User: I'm starting from a nanobody of 112 residues, and the target is the DUF5333 domain-containing protein from Pararhodobacter zhoushanensis. I number both chains sequentially from the first residue shown.
Target sequence: MSIKHAAFGAVVAATLGIAAPVQATSQEEINATLQADPQIWRDLFSLAVADEIRKNCETIEARTLRATGFVLGLYNEARSRGYSRQEIRAFQTADSTETRMRAEVMAYFAEHGVREGAPDTYCALGLSEIAAGSQAGELLRAR
Starting nanobody: EVQLVESGGGLVQAGGSLRLSCVASGITFGFFIMAWYRQPPGNERDWVATIFGERIKYADSVKGRFTVSRDNAKNTLYLQMNSLEPEDTATYYCWDFISEIWGQGTLVTVSS

Structure prediction before any mutation:
């Protein structure tokens, strides 16, 4: 059996290097790049705002077809930049992504009078977003 | 951080009905693009139905008997299964397209 350890390389330079480490982009670097991208981050923020409004306001719902297309567009934009499905998923679920997004959404809600546990304040913001035609508002409709 | 939890499985006689639930949590609109799969004992997972926005597609073997619906306020996807046959015996899974995560499954057993 076995064999397989031909230590022949002694000649060499062993560093066999091995491939110089390609400057492979780490997932942490990918996450940071996508978090810093103004288009990606603004779109993800708009999704998060709309999602939180519909979950906390019974009289506002997602425009399902529009939201589906918006999510797919955001995913396809990241793919067009060369990221794999696995890399995009890891970005989406990364603690640093979630922590920053939560902080920004909470700050936005506080600025606009939203109070946790007060559904009417979420509904008021949702109606304002819809009336303004904001990116988040375009994902929502009043029932 | 997306999690999917299926429930509602159990034992039912042929011709009976069950409704399965899949509760999604986490930061995602992904539950708008979801699917039901099933894995019969000793076999591979088979596609059952996909919801994509407002559109739903069904496998031929379940058309007319199974219905998918969604409650967006509860982040819950449903599978209503009617006219169950022994061949519907399987562990049923929901699946999220964006995160590519699966739930842990809920067992449906249809006795003859």
């Amino acid at each position: 059996m076995s064999i397989k350890h031909a230590a022949f390389g002694a000649v060499v330079a062993a560093t066999l290097g091995i491939a110089a480490p390609v400057q492979a982009t780490s997932q942490e670097e990918i996450n940071a790049t996508l978090q810093a991208d103004p288009q990606i981050w603004r779109d993800l923020f708009s999704l998060a705002v709309a999602d939180e409004i519909r979950k906390n306001c019974e009289t506002i719902e997602a425009r399902t077809l529009r939201a589906t297309g918006f999510v797919l567009g955001l995913y396809n934009e990241a793919r067009s930049r060369g990221y794999s499905r696995q890399e995009i998923r890891a970005f989406q679920t990364a603690d640093s992504t979630e922590t920053r997004m939560r902080a920004e959404v909470m700050a936005y809600f506080a600025e606009h009078g939203v109070r946790e546990g007060a559904p009417d304040t979420y509904c008021a913001l949702g109606l304002s977003e819809i009336a303004a035609g904001s990116q988040a508002g375009e994902l929502l409709r009043a029932r | 951080e997306v999690q999917l939890v299926e429930s509602g499985g159990g034992l039912v006689q042929a011709g009976g009905s069950l409704r399965l639930s899949c509760v999604a949590s986490g930061i995602t609109f992904g539950f708008f693009i979801m699917a039901w799969y099933r894995q019969p004992p000793g076999n591979e997972r088979d596609w059952v139905a996909t919801i994509f926005g407002e559109r739903i597609k069904y496998a031929d073997s379940v058309k007319g008997r199974f219905t998918v619906s969604r409650d967006n306020a509860k982040n819950t996807l449903y599978l209503q299964m009617n006219s169950l046959e022994p061949e519907d015996t399987a562990t049923y899974y929901c699946w999220d397209f964006i995160s590519e995560i699966w739930g842990q499954g809920t067992l449906v057993t249809v006795s003859s």
How does the starting design sit on the target?

Expert: It has no reliable predicted placement, so none of its contacts can be named yet. Everything here about structure and binding is a model's reasonable guess, not a laboratory measurement. Each variant is compared with the parent sequence, meaning the best design so far.

User: Does the Gly30Phe, Phe32Leu, Gly53Asn variant gain or lose affinity compared with the starting design?

Expert: It is predicted to gain affinity, and it becomes the parent sequence. Positions 30 and 32 sit in the first binding loop, CDR1, and 53 sits in CDR2. The binder now has a defined pose: its Phe30 packs against the target's Leu44, Leu47, Val71, Leu74, Tyr75 and Gln92, its Leu32 against Ala67, and its Asn53 against Thr64. Phe30 probably suits this largely greasy helical surface, where glycine has no side chain to offer, but the three replacements came together and can't be credited separately.

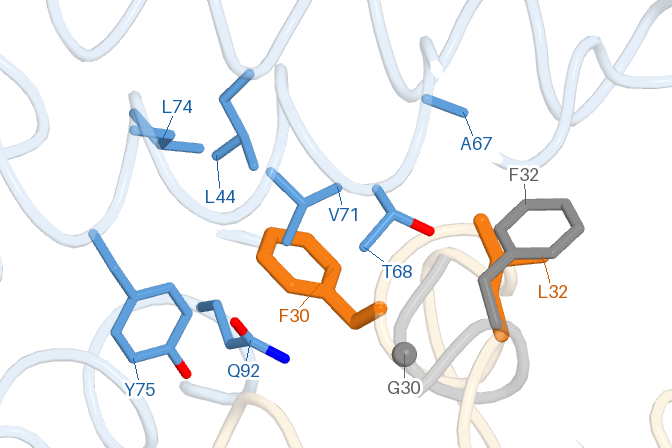
Close-up of Gly30Phe and Phe32Leu, with old side chains gray, new ones orange, and target residues including Leu44, Ala67, Val71 and Tyr75 blue. Throughout, dashed lines are the polar contacts of just the one model drawn; a bond that most other predictions lack is treated as absent in the text.

User: How does Phe29Met look for binding?

Expert: Poor: binding is predicted to deteriorate badly, so the parent sequence stays. In the parent, Phe29 in CDR1 packs among the target's Leu47, Ala50, Asp51, Arg54, Ala62 and Ala67. With methionine, the model finds no dependable pose. Methionine is also nonpolar, so greasiness alone doesn't seem to be enough; the flat aromatic ring may matter here.

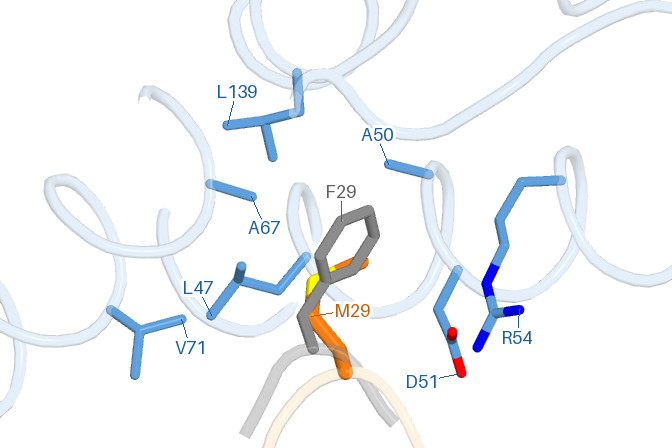
Close-up of Phe29Met beside the target's Leu47, Ala50, Asp51, Arg54 and Ala67.

User: Does Phe31Tyr weaken or strengthen the binder's grip on the target?

Expert: It strengthens it, by prediction, and the variant becomes the parent sequence. The replacement adds a hydroxyl group to an aromatic side chain in CDR1. Yet neither Phe31 nor Tyr31 shows a lasting contact with the target in this comparison, so the contacts don't explain the gain.

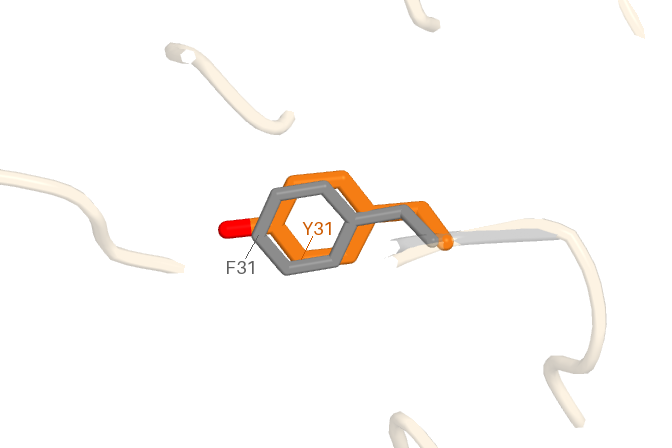
Close-up of Phe31Tyr, with no target residue close enough to be drawn.

User: Is the combination of Gly26Leu, Leu32Thr and Ile101Leu likely to make the binder stickier toward the target?

Expert: No, it is likely to be much less sticky, and the parent sequence is kept. Before the change, the binder's Leu32 packs on the target's Ala67, and its Ile101, in CDR3, packs on Arg89. Gly26, in CDR1, has no steady contact. The variant has no trustworthy pose. Threonine is more polar than leucine and may suit the spot by Ala67 less well, but this trial can't separate the three replacements.

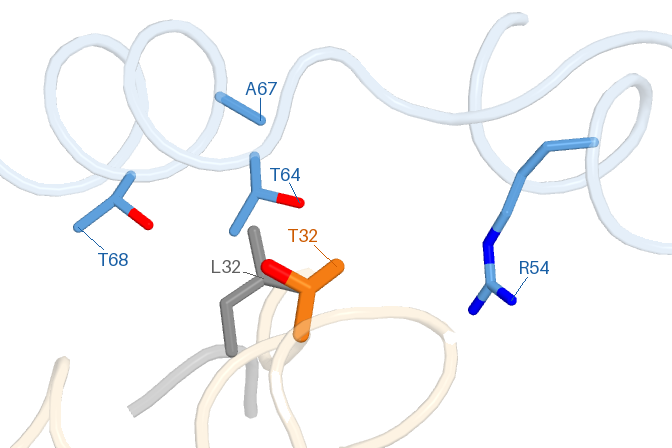
Close-up of Leu32Thr near the target's Arg54, Thr64, Ala67 and Thr68.

User: Is the Leu32Ala variant worth synthesizing if my goal is a binder predicted to hold on more tightly?

Expert: No, it probably binds far worse, and the parent sequence stands. This time position 32 changes alone. Leu32 packs on the target's Ala67, and with alanine there the predicted docking falls apart. Alanine is nonpolar too, so the likely problem is size: it is too short to fill the space leucine occupies.

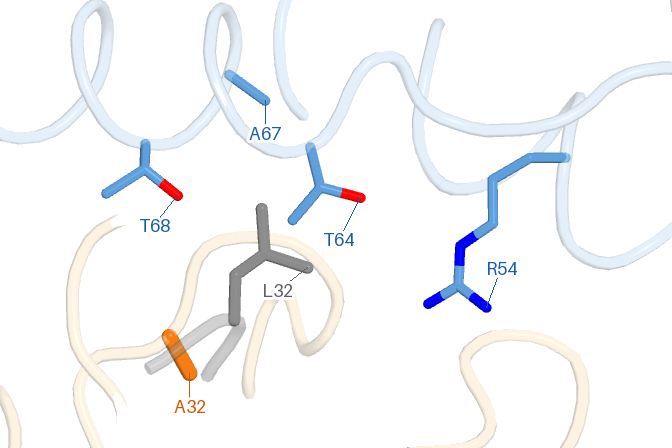
Close-up of Leu32Ala near the target's Arg54, Thr64, Ala67 and Thr68.

User: What about the Ile27Val variant: does it gain or lose affinity?

Expert: It is predicted to lose affinity, though less drastically than the Leu32Ala variant, so the parent sequence remains. Ile27, in CDR1, packs on the target's Leu44, Leu47, Ala48 and Asp51. Valine keeps the last three but gives up Leu44, plausibly because it is slightly smaller. The variant also relieves a like-charge approach between the binder's Glu1 and the target's Asp95, which evidently doesn't make up for the loss.

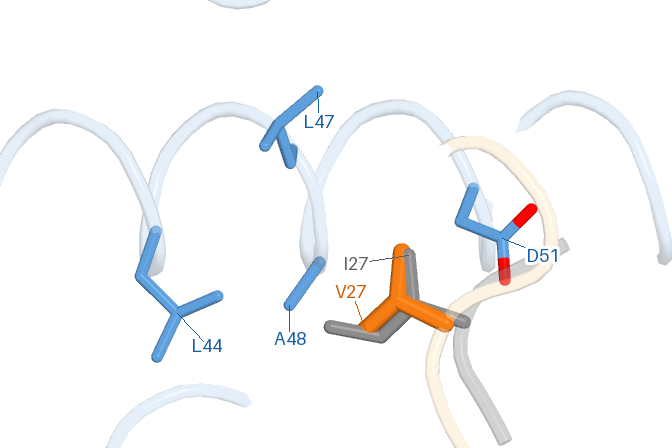
Close-up of Ile27Val beside the target's Leu44, Leu47, Ala48 and Asp51.

User: How does Leu32Trp look for binding?

Expert: Poor, with a large predicted drop, and the parent sequence is unchanged. Leu32's packing on the target's Ala67 is gone, along with any clear pose. Tryptophan is nonpolar but much bulkier, so it may be too large here, just as alanine seems too small.

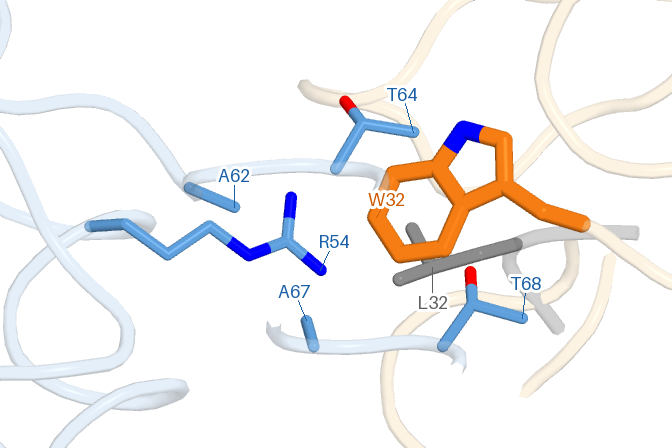
Close-up of Leu32Trp near the target's Arg54, Ala62, Thr64, Ala67 and Thr68.

User: Does Ile98Phe weaken or strengthen the grip?

Expert: It strengthens it considerably, according to the prediction, and this variant becomes the parent sequence. Ile98, in CDR3, packs on the target's Val71, Leu72 and Tyr75, while its backbone hydrogen-bonds to Arg85. Phe98 keeps all of that and adds packing on Thr68. Its larger aromatic side chain probably covers more of this mostly nonpolar patch. Elsewhere, the binder's Thr28 now packs on the target's Asp51.

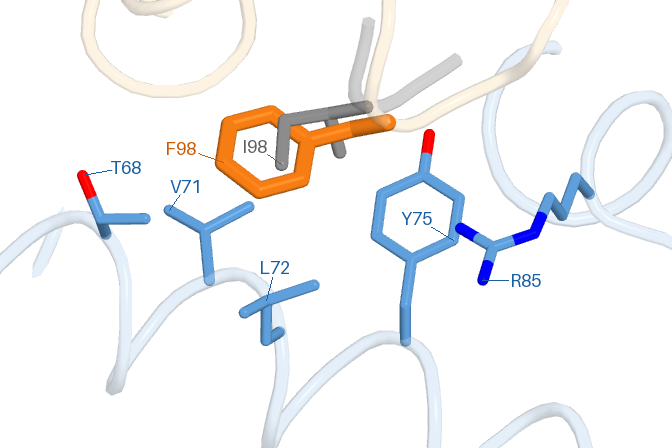
Close-up of Ile98Phe beside the target's Thr68, Val71, Leu72, Tyr75 and Arg85.

User: Is the combination of Gly26Ala, Phe30Tyr and Tyr31Phe likely to make the binder stickier?

Expert: No, it is likely to be far less sticky, and the parent sequence holds. In the current parent, Tyr31 does engage the target, hydrogen-bonding to Arg89 and Gln92 and packing on Arg89. Phe30 packs on Leu44, Leu47, Val71, Tyr75 and Gln92, and Gly26 lightly touches Gln92, Thr93 and Glu98. The variant has no credible pose. Phenylalanine at 31 can't make the hydroxyl's hydrogen bonds, which may contribute, but the blame can't be divided among the three.

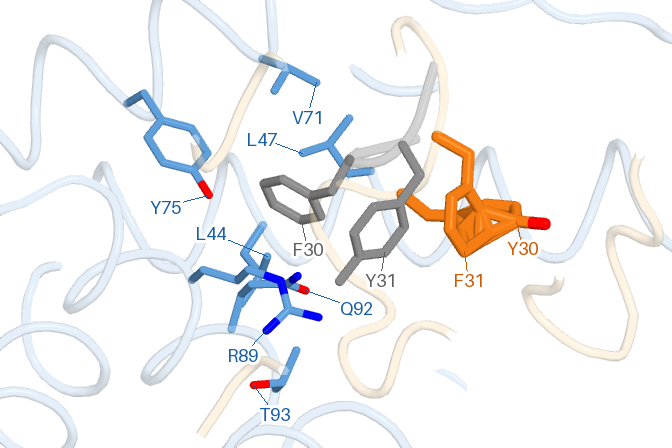
Close-up of Phe30Tyr and Tyr31Phe, laid onto the earlier design's pose, near the target's Leu44, Val71, Tyr75, Arg89 and Gln92.

User: Is the Phe30Lys variant worth synthesizing if I want stronger predicted binding?

Expert: No, it probably binds much worse, so the parent sequence stays. Here position 30 is tested alone. Phe30 lies against the target's Leu44, Leu47, Val71, Tyr75 and Gln92, and lysine leaves the model without a convincing pose. A charged side chain is likely to be a poor match for so nonpolar a surface.

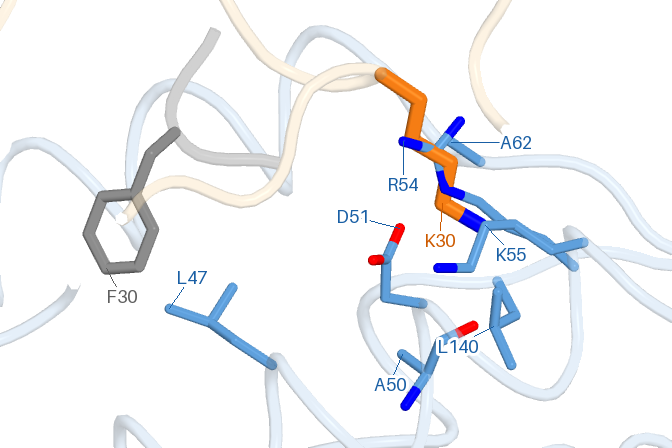
Close-up of Phe30Lys, laid onto the earlier design's pose, with the target's Leu47, Ala50, Asp51, Arg54 and Lys55 among those drawn.

User: Does the Glu100Asp variant gain or lose affinity?

Expert: Neither; predicted affinity is about the same, and the parent sequence is retained. Glu100, in CDR3, packs on the target's Arg85 and forms a salt bridge with it. Aspartate does both as well, presumably because it carries the same negative charge. The backbone hydrogen bond to Arg85 passes from the binder's Phe98 to its neighbor Phe97.

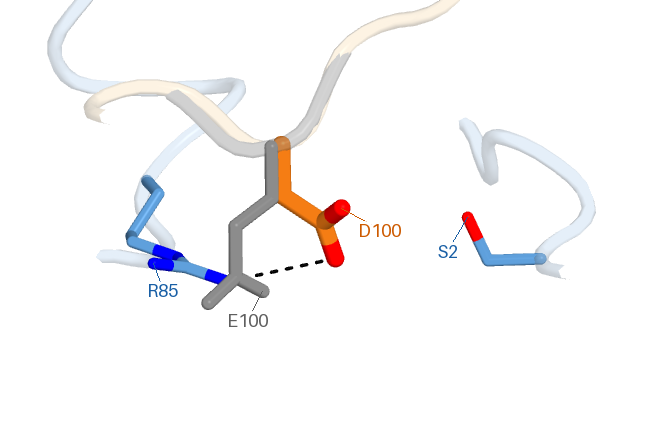
Close-up of Glu100Asp near the target's Ser2 and Arg85.

User: And how does Ser99Gly look for binding?

Expert: Unremarkable, with predicted binding roughly unchanged; the parent sequence stays. Ser99, in CDR3, packs on the target's Arg89. Glycine makes only faint contacts with Tyr75, Arg85, Gln86 and Arg89, and Thr28 loses its packing on Asp51. The serine side chain therefore seems to contribute little.

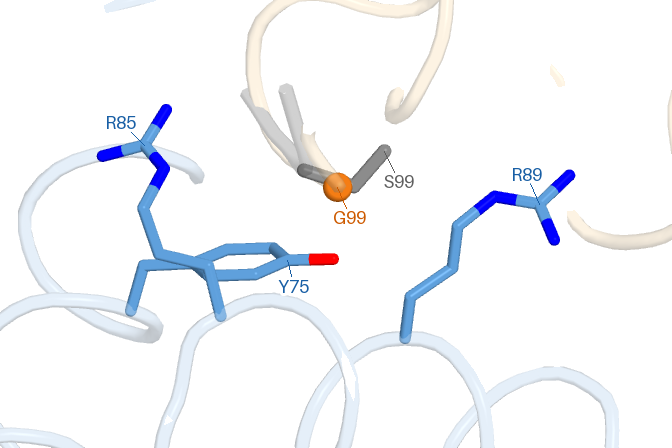
Close-up of Ser99Gly near the target's Tyr75, Arg85 and Arg89.

User: Does combining Phe30Gly, Phe52Glu and Phe98Ile weaken or strengthen the grip?

Expert: It weakens it severely, by prediction, and the parent sequence remains. Phe30 and Phe98 both pack on the target's Val71 and Tyr75, whereas Phe52, in CDR2, only grazes Thr68. The variant has no well-defined pose. Removing two aromatic side chains from a nonpolar patch is a plausible cause, though the share of each replacement is unknown.

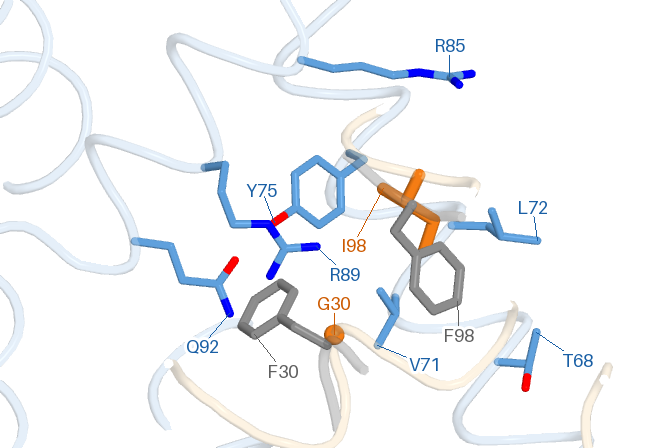
Close-up of Phe30Gly and Phe98Ile near the target's Thr68, Val71, Leu72, Tyr75 and Arg85.

User: Is Phe52Leu on its own likely to make the binder stickier?

Expert: No, stickiness is likely to be about the same, so the parent sequence is kept. Phe52's slight touch on the target's Thr68 disappears, while the binder's Glu54 starts to pack on Thr64. So little contact was at stake that a neutral result is unsurprising.

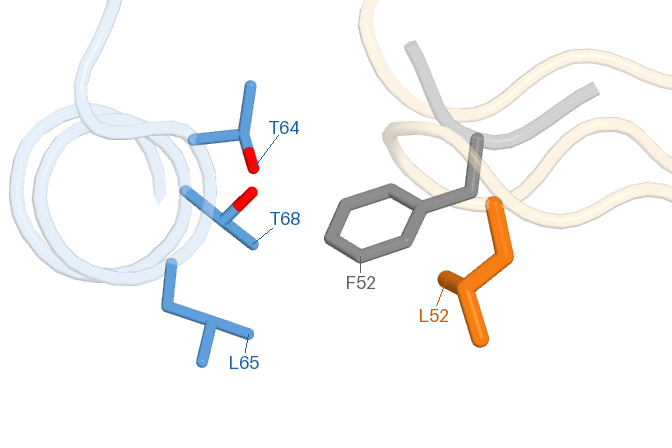
Close-up of Phe52Leu near the target's Thr64, Leu65 and Thr68.

User: Is the Thr28Tyr, Phe30Thr, Ser99Leu variant worth synthesizing?

Expert: No, it probably binds far worse, and the parent sequence stands. The whole pose shifts. Tyr28 keeps the backbone hydrogen bond to the target's Asp51 but loses Thr28's side-chain hydrogen bonds to Asp51 and Arg54. It packs instead on Leu44, Leu47 and Ala48, all of which Ile27 gives up. Thr30 has no steady contact, and Leu99 gains a backbone hydrogen bond to Arg89. Losing Phe30's nonpolar packing may hurt, but the three effects are entangled.

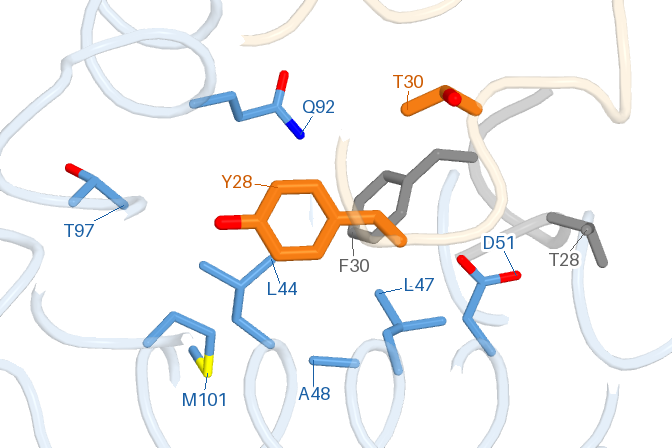
Close-up of Thr28Tyr and Phe30Thr, the old binder laid onto the new pose, near the target's Leu44, Leu47, Ala48 and Asp51.

User: Does the Phe30Leu, Leu32Lys, Asp96Tyr variant gain or lose affinity?

Expert: It is predicted to lose a great deal of affinity, so the parent sequence stays. Phe30 and Leu32 give up their nonpolar packing, the latter on the target's Ala67, and Asp96, in CDR3, gives up a light touch on Arg89. No firm pose replaces them. Lysine's charge probably fits poorly beside Ala67, but the trial doesn't isolate it.

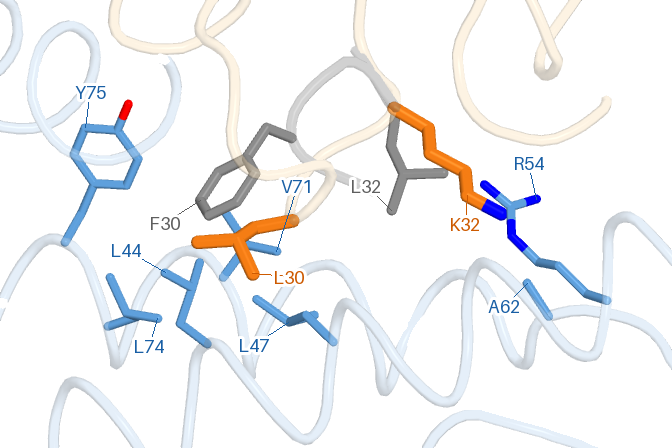
Close-up of Phe30Leu and Leu32Lys, laid onto the earlier design's pose, near the target's Leu44, Leu47, Val71 and Tyr75.

User: How does the combination of Arg55Lys, Ser99Gly and Glu100Asp look for binding?

Expert: Promising: binding is predicted to improve, and this variant becomes the parent sequence. Position 55, in CDR2, has no steady contact with either side chain. Gly99 again touches the target only faintly. Asp100 still packs on Arg85 but trades the salt bridge for hydrogen bonds to Gln86, from both its backbone and its side chain. Ser99Gly and Glu100Asp were each neutral alone, and Arg55Lys was never tried alone, so the source of the gain is unclear.

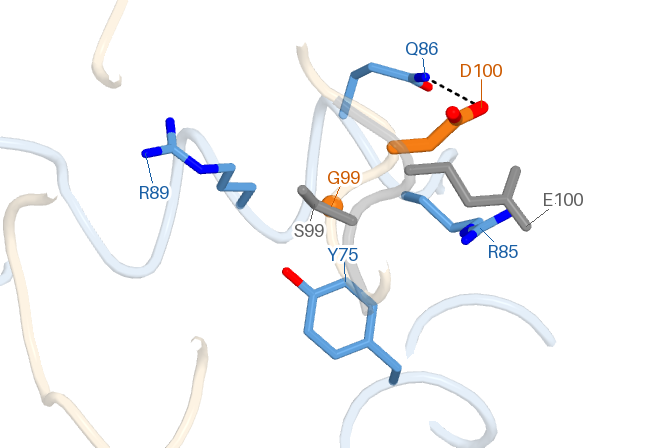
Close-up of Ser99Gly and Glu100Asp near the target's Tyr75, Arg85, Gln86 and Arg89.

User: Which design is the overall best?

Expert: This last one, which is predicted to bind far better than the starting design and has a confident modelled interface.
Final nanobody: EVQLVESGGGLVQAGGSLRLSCVASGITFFYLIMAWYRQPPGNERDWVATIFNEKIKYADSVKGRFTVSRDNAKNTLYLQMNSLEPEDTATYYCWDFFGDIWGQGTLVTVSS

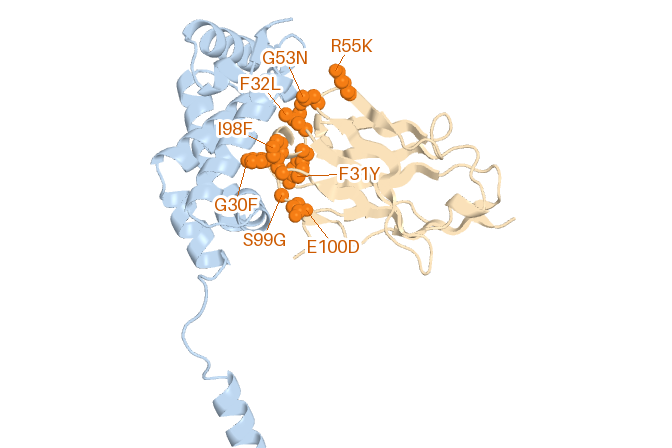
The whole final complex, with the target pale blue, the binder pale orange, and the side chains that differ from the start shown as orange spheres.

User: What does this target want from a binder?

Expert: The predictions favor a nonpolar, closely fitted CDR1 lying on the target's helices. Phe29 and Phe30 look central: methionine at 29 and lysine at 30 each fail alone, while the other replacements at 30 failed only in combinations. Position 32 favors leucine, since alanine and tryptophan both fail alone. Ile27 is better than valine. Tyr31 is favored over phenylalanine, with hydrogen bonds to the target's Arg89 and Gln92 in the final model.

In CDR3, a large aromatic side chain at 98 is favored over isoleucine, against the target's Val71, Leu72 and Tyr75. An acidic side chain suits position 100, near Arg85 and Gln86, and Asp96 forms a salt bridge with Arg89 in the final model. Positions 52 and 99 tolerate the single changes tried, Phe52Leu and Ser99Gly. Asn53 contacts Thr64 and Thr68, but its own contribution was never isolated.

What the predictions advise against is charge at position 30, a poor size match at 32, and disturbing several CDR1 contacts at once.